Q: What is the target, and where is its site?

A: It is a peptidase M15A C-terminal domain-containing protein from a Gammaproteobacteria bacterium, possibly just one domain. The site spans a helix face, strands and loops. All structures and binding effects here are model predictions, not measurements.

Q: The target sequence is: MSERLSKNFTVDELKCPCCGECKMDAGFITILQSIRTDLGVRFSAVKGGGYRCASYNGSTTGAHVEGKAIDPDLPREYYFRFMELGIKHGLTGIGVKNKGGKFQIHGDSADQIDGKRPRPWIWTY

The starting minibinder, 83 residues long, is: GEEKLSEEEKKEFLEKLREKFKKLLDRVKEKYKKKGKKKPPYSDEDLDAFMEIFAEGVESGRSLKALALFVKFMEESMKRALN

Predicted complex (target, then binder):
Amino acid sequence: MSERLSKNFTVDELKCPCCGECKMDAGFITILQSIRTDLGVRFSAVKGGGYRCASYNGSTTGAHVEGKAIDPDLPREYYFRFMELGIKHGLTGIGVKNKGGKFQIHGDSADQIDGKRPRPWIWTY
Amino acid sequence: GEEKLSEEEKKEFLEKLREKFKKLLDRVKEKYKKKGKKKPPYSDEDLDAFMEIFAEGVESGRSLKALALFVKFMEESMKRALN
Repeated sequence: MSERLSKNFTVDELKCPCCGECKMDAGFITILQSIRTDLGVRFSAVKGGGYRCASYNGSTTGAHVEGKAIDPDLPREYYFRFMELGIKHGLTGIGVKNKGGKFQIHGDSADQIDGKRPRPWIWTY
Repeated sequence: GEEKLSEEEKKEFLEKLREKFKKLLDRVKEKYKKKGKKKPPYSDEDLDAFMEIFAEGVESGRSLKALALFVKFMEESMKRALN
């Protein structure tokens, strides 16, 4: 039985696959729940697409290590709407994967770090 | 429930938007060329990927207000790259 982070998201959905920790930022979870409510369709995260511990992430910094990111497990037809609702509700970072013949998206509410992490920012990976 | 564009109007809108972002991207590339050492943060392939998703938003009938939010976000991102 998985502990709830919000109405529609659980620890099991967002925990780090390596260690099982789920140190999600409360502010980000509020944003994520708002997106989910407005989107109107159920989704989760891809494997490793929620919280990442430093070992799984390969670094002690980053939006996933901070618990401020999701790589949503959504059909591609919802990608634009996820991003638009995300911007509306407070996402600051948007990543688009278009490599290896697969599209995937990333959304985060990470803060700007001058000289290191611009925000707002959209990128590919 | 949003005002519908014809197929031709959608194509014209997307073409104008691509031209807008291409001009910004070219300015970013030119600025990085003048700096002489750093690869620009965006490629033409990156613009293509962004435009594919944006086109899907237009085809799905998203409002002009929703489209404008994404356009503004992309503009702010590219303007940061011009710094």

With this as the parent sequence, does a D46T, R62Y variant gain or lose affinity?

A: It loses predicted affinity. Thr46 keeps the hydrogen bond to target Thr124, while Tyr62, in a binder loop, gives up the salt bridge to target Glu84. Neither substitution is isolated. The parent sequence changes only when a step improves on it.

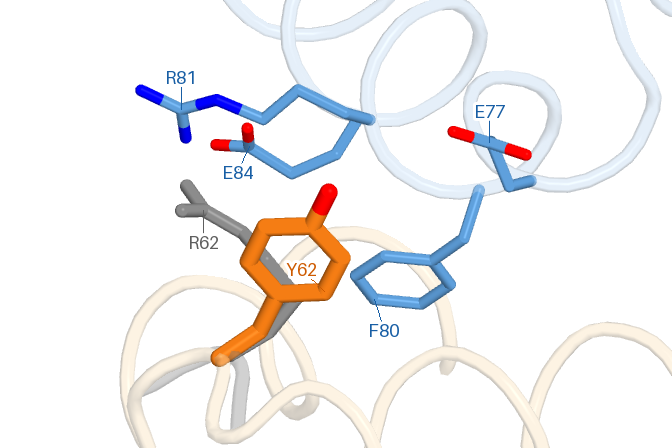
R62Y near target Phe80, Arg81 and Glu84, with the old side chain gray, the new orange and target residues blue. Each close-up shows one of several predicted models, with close polar atoms joined by dashes; the text goes by what most predictions agree on, which may be fewer bonds.

Q: Does F50R bind more tightly?

A: No, far less tightly, by prediction. Phe50, in the binder's second helix, rests against target Val96, Ile122, Trp123 and Thr124. The variant cannot be placed reliably, perhaps because this largely nonpolar patch resists a charge.

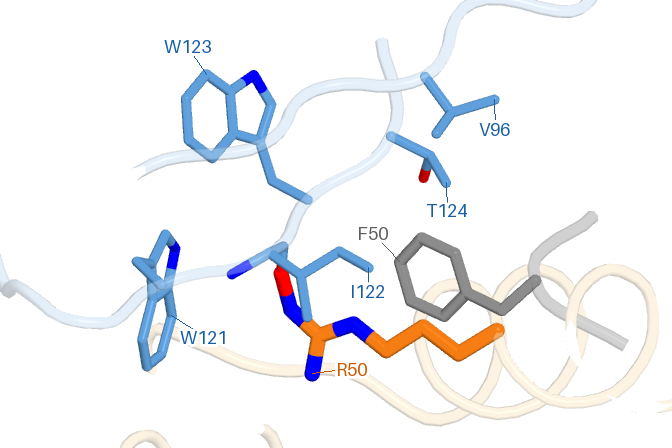
F50R with target Val96, Ile122 and Trp123.

Q: Do D46N and R80E make the binder less effective?

A: Yes, predicted binding is far weaker. Asn46 retains the bond to target Thr124. Glu80, in the binder's third helix, loses arginine's hydrogen bonds to target Gln112 and the Arg119 backbone, which may be the greater cost.

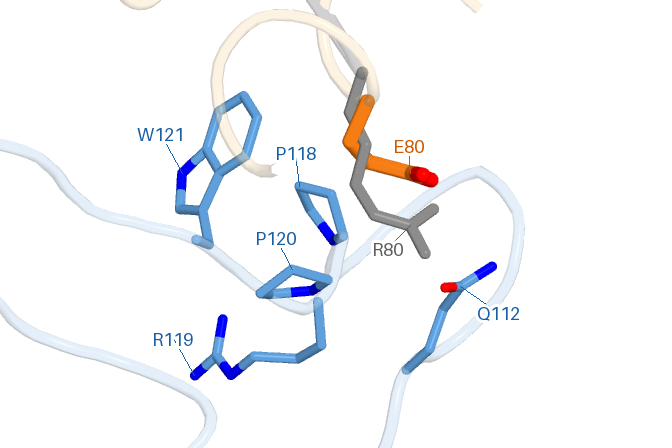
R80E with target Gln112, Pro118 and Arg119.

Q: Do F21L, K22S, Y32N and E56D reduce affinity?

A: Yes, computed affinity falls. The first three lie in the binder's first helix, without lasting target contact. The shorter Asp56 keeps the salt bridge to target Arg76 but stops packing against it. The cause is unresolved.

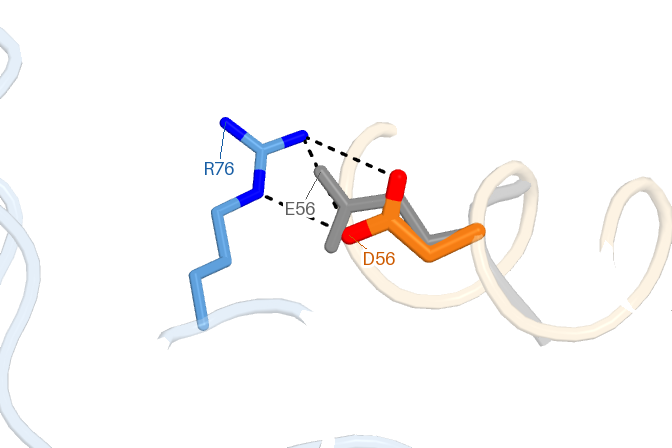
E56D beside target Arg76.

Q: What would you expect from E52I with G57M?

A: Expect much weaker binding. In the binder's second helix, Ile52 forfeits the salt bridge to target Arg76 and contact with Phe103. Met57 adds bulk against target Phe80, while binder Tyr42 loses its hold on target Ile122, suggesting a shifted fit.

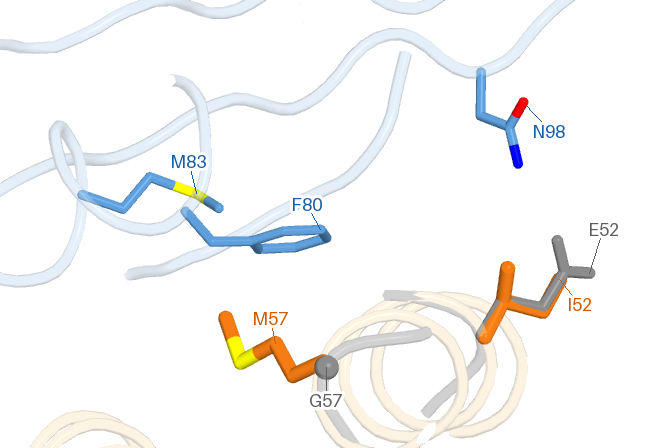
E52I and G57M near target Phe80, Met83 and Asn98, with the old binder laid onto the new pose.

Q: Is R80P bad news for binding?

A: Yes, the prediction is much worse. The hydrogen bonds to target Gln112 and Arg119 vanish, along with packing on Pro118. Proline may also distort the binder's helix.

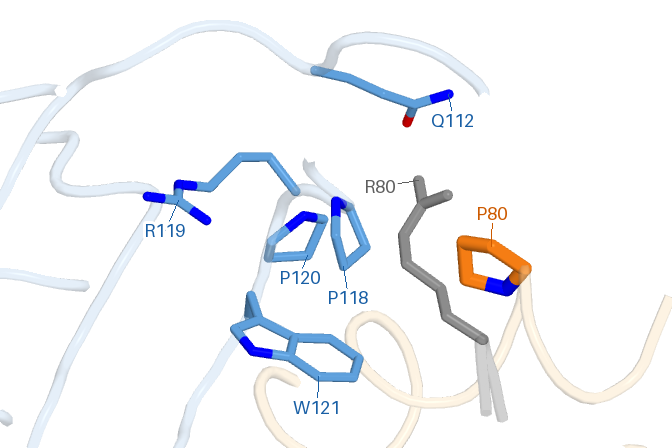
R80P with target Gln112, Pro118 and Arg119.

Q: Does E56M gain or lose affinity?

A: It gains predicted affinity and becomes the parent sequence. Met56, in the second helix, still lies along target Arg76 and now reaches Phe103. Flexible nonpolar packing apparently outweighs the loss of salt bridges to Arg76 from binder positions 52 and 56.

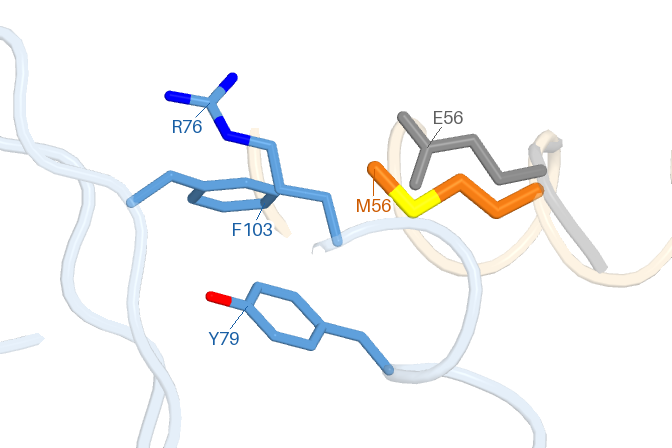
E56M with target Arg76, Tyr79 and Phe103.

Q: Do E15K and Y42I tighten binding further?

A: No, modelled binding is far looser. Binder position 15 has no steady target contact. The loop residue Tyr42 meets target Trp121 and hydrogen-bonds to the Ile122 backbone, whereas isoleucine, lacking both ring and hydroxyl, only grazes Ile122.

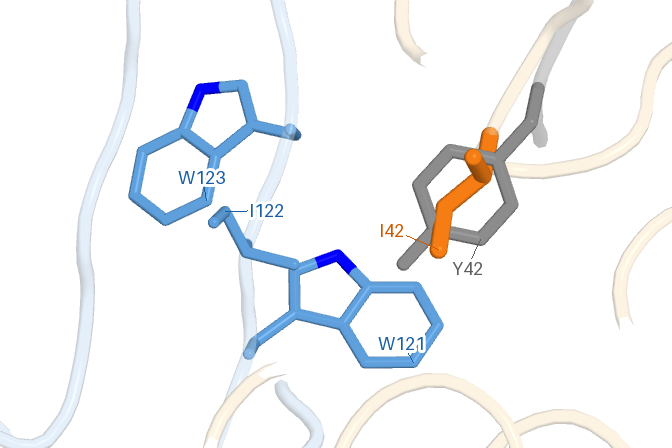
Y42I with target Trp121, Ile122 and Trp123.

Q: Do M56E, E76K, S77N and A81Y make the binder less effective?

A: Yes, far less in the prediction, and no reliable arrangement emerges. Besides undoing Met56, they alter third-helix residues facing target Pro120, Trp121 and Ile122. Crowding from asparagine and tyrosine is one possibility.

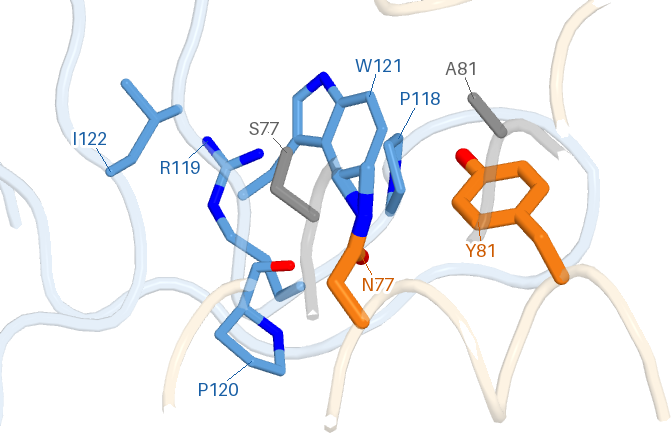
S77N and A81Y with target Pro120, Trp121 and Ile122.

Q: Does D46V reduce affinity?

A: Yes, predicted affinity drops. Val46, in the second helix, still touches target Thr124, but its side chain cannot hydrogen-bond. That may matter here because no other binder residue takes over the bond.

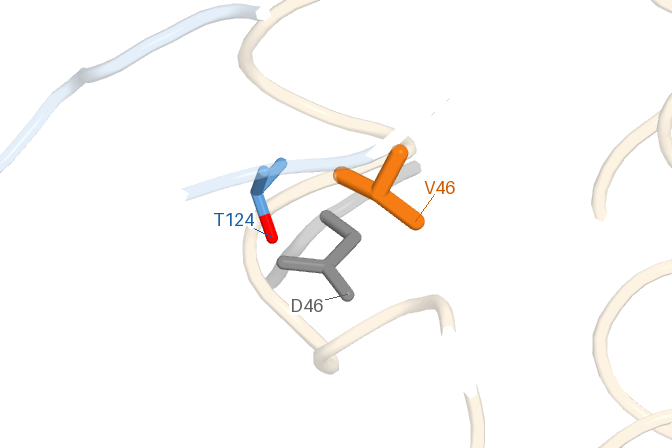
D46V beside target Thr124.

Q: What should I expect from L67A?

A: Weaker binding, probably. Leu67, in the third helix, leans on target Phe80, which alanine hardly reaches. Lost hydrophobic packing is the likely cost.

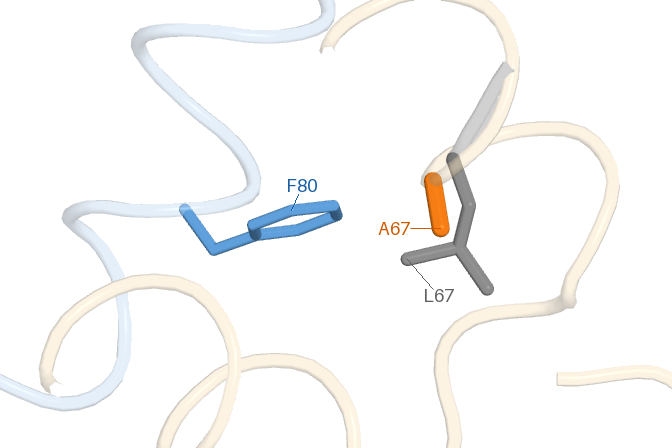
L67A beside target Phe80.

Q: Are L69H and F70Y bad news?

A: Yes, predicted binding falls sharply. His69 loses most of leucine's contact with target Ile87 and Lys88, and Tyr70 lets go of target Ile87 and Ile94. Added polarity may suit this greasy surface poorly.

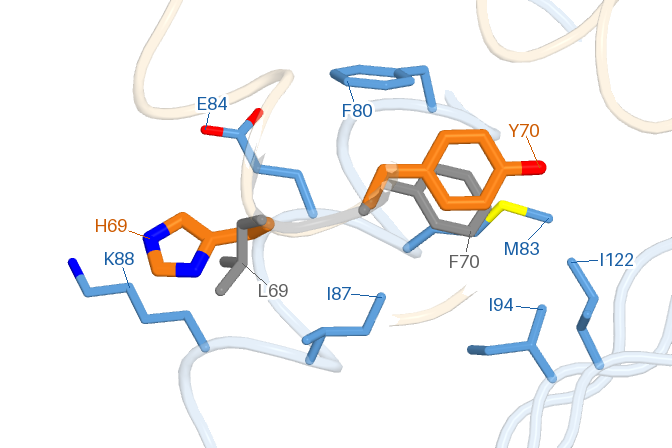
F70Y and L69H with target Phe80, Ile87 and Ile94.

Q: Does D46V with F70I gain or lose affinity?

A: Neither; predicted affinity is about unchanged, so the parent sequence stays. Ile70 leaves target Ile94 and Ile122 and sits along the target helix at Phe80, Met83, Glu84 and Ile87. Since D46V alone is unfavorable, F70I seems to compensate.

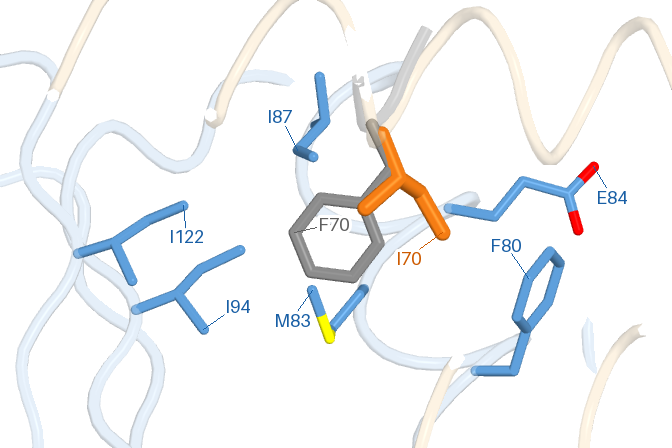
F70I with target Phe80, Met83, Glu84 and Ile87.

Q: Does F50Y with L67A bind more tightly?

A: No, much less tightly in the model. Tyr50 keeps phenylalanine's contacts and adds a hydrogen bond to the target's Trp123 backbone, while Ala67 again falls short of target Phe80. The drop exceeds that of L67A alone, so burying the hydroxyl may cost more than its bond repays.

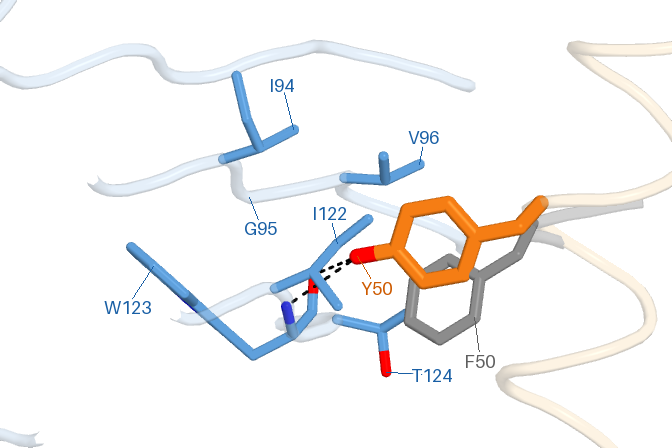
F50Y with target Val96, Ile122 and Trp123.

Q: Do M56V, A66G, F70Y and F73M make the binder less effective?

A: Yes, predicted binding is far poorer, with no dependable structure. Binder Phe73 spans target Ile87, Thr92, Ile94, Pro120 and Trp121, so losing its ring could matter, and glycine could loosen the helix. No single substitution can be blamed.

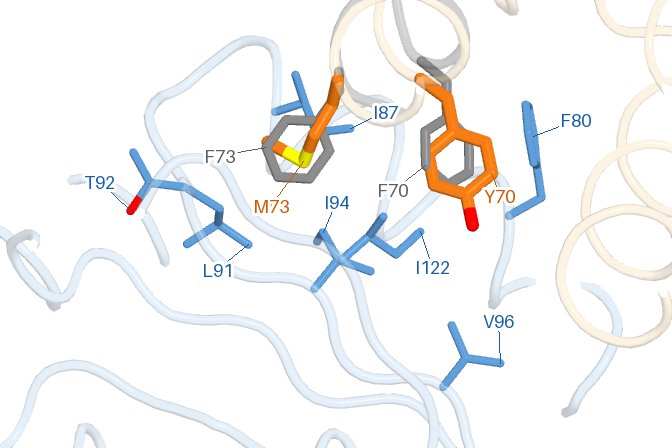
F73M and F70Y with target Ile87, Thr92 and Ile94.

Q: Does A66L reduce affinity?

A: Yes, computed affinity drops greatly. Ala66, in the third helix, sits against target Glu84, yet the larger leucine only brushes it, and binder Phe70 loses target Ile94. There may be too little room for leucine.

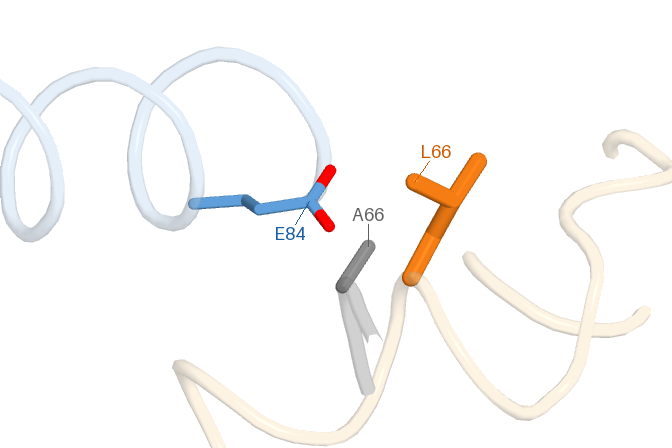
A66L beside target Glu84.

Q: What would you expect from A49T, R62Q, L69K and F70I?

A: Expect stronger binding, and all four enter the parent sequence. Thr49 hydrogen-bonds to target Asn98, which alanine only skims. Gln62 removes a positive charge near target Arg81 and surrenders the salt bridge to target Glu84, which Lys69 picks up. Ile70 again follows the target helix. Each could contribute.

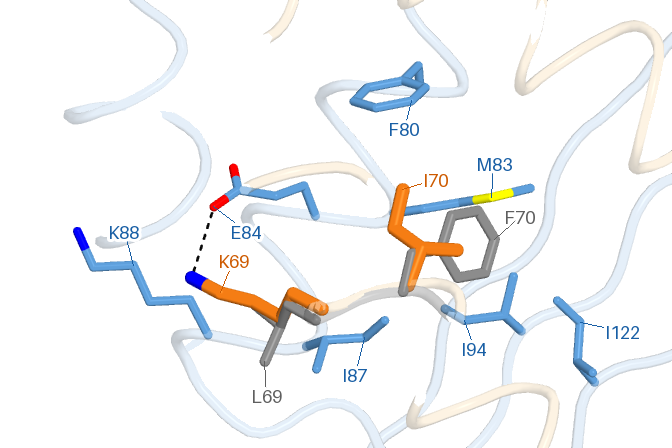
F70I and L69K with target Met83, Glu84 and Ile87.

Q: Is M56W bad news for binding?

A: Yes, predicted binding weakens. Trp56 stays on target Arg76 and trades Glu77 for Phe103, while binder Glu52 loses the Arg76 salt bridge it regains in the previous step. The rigid ring may fit less well than methionine.

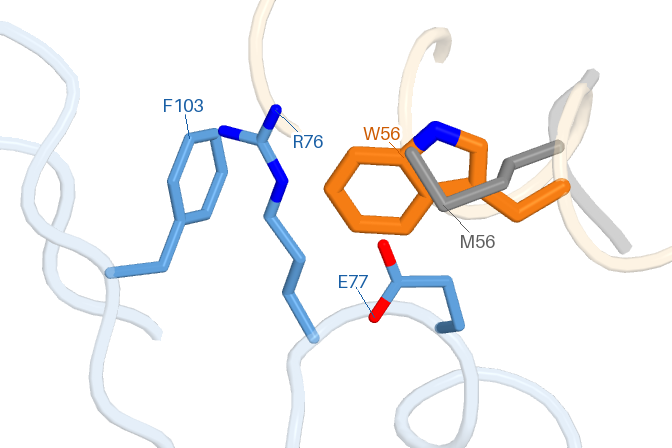
M56W with target Arg76, Glu77 and Phe103.

Q: Does V28I with D46V gain or lose affinity?

A: It gains predicted affinity, and both are kept. Ile28, in the first helix, has no lasting target contact. Val46 again drops the hydrogen bond to target Thr124, but now binder Glu45 supplies one. That may explain why valine fares differently here, though Ile28 could help indirectly.

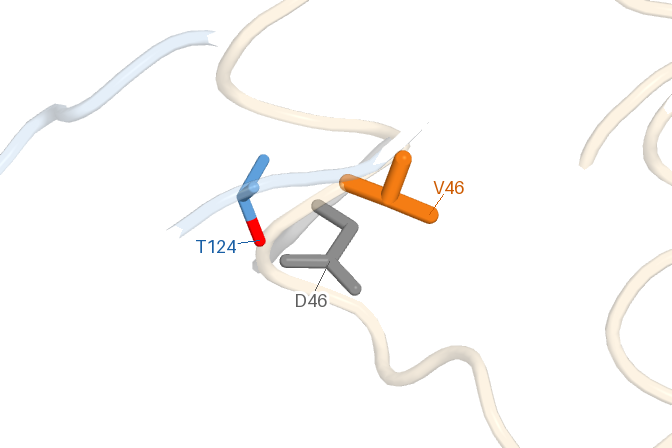
D46V next to target Thr124.

Q: Which design is best overall?

A: The one carrying V28I, D46V, A49T, E56M, R62Q, L69K and F70I. It is predicted to bind far better than the start, with a confidently modelled interface: GEEKLSEEEKKEFLEKLREKFKKLLDRIKEKYKKKGKKKPPYSDEVLDTFMEIFAMGVESGQSLKALAKIVKFMEESMKRALN

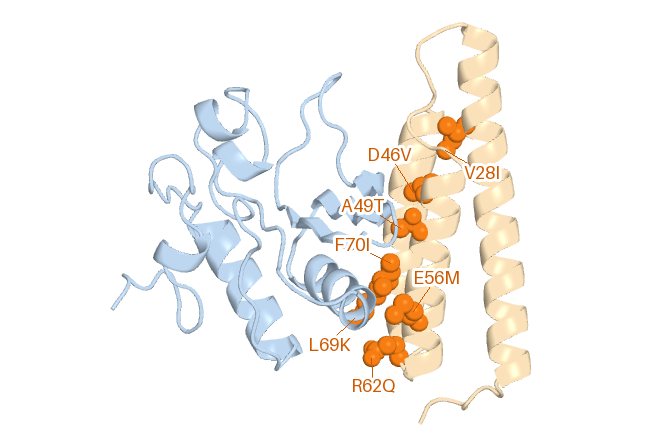
The final complex, with the target pale blue, the binder pale orange and changed side chains as orange spheres.

Q: What does this target want from a binder?

A: The predictions favor a hydrophobic core. Binder Phe50, Ile53, Leu67, Ile70 and Phe73 cover target Phe80, Met83, Ile87, Val96 and Ile122, with flexible Met56 alongside target Arg76.

Around that core, they favor hydrogen bonds from binder to target: Tyr42 and Ser77 to the Ile122 backbone, Arg80 to Gln112 and the Arg119 backbone, Thr49 to Asn98, and position 45 or 46 to Thr124. Binder Glu52 pairs with target Arg76. Gln62 and Lys69 are supported only as part of a group, and the Lys69 salt bridge does not persist in the final structure.

They also favor keeping binder position 66 small, and avoiding a charge or probably a hydroxyl at 50, tryptophan at 56, alanine at 67 and proline at 80.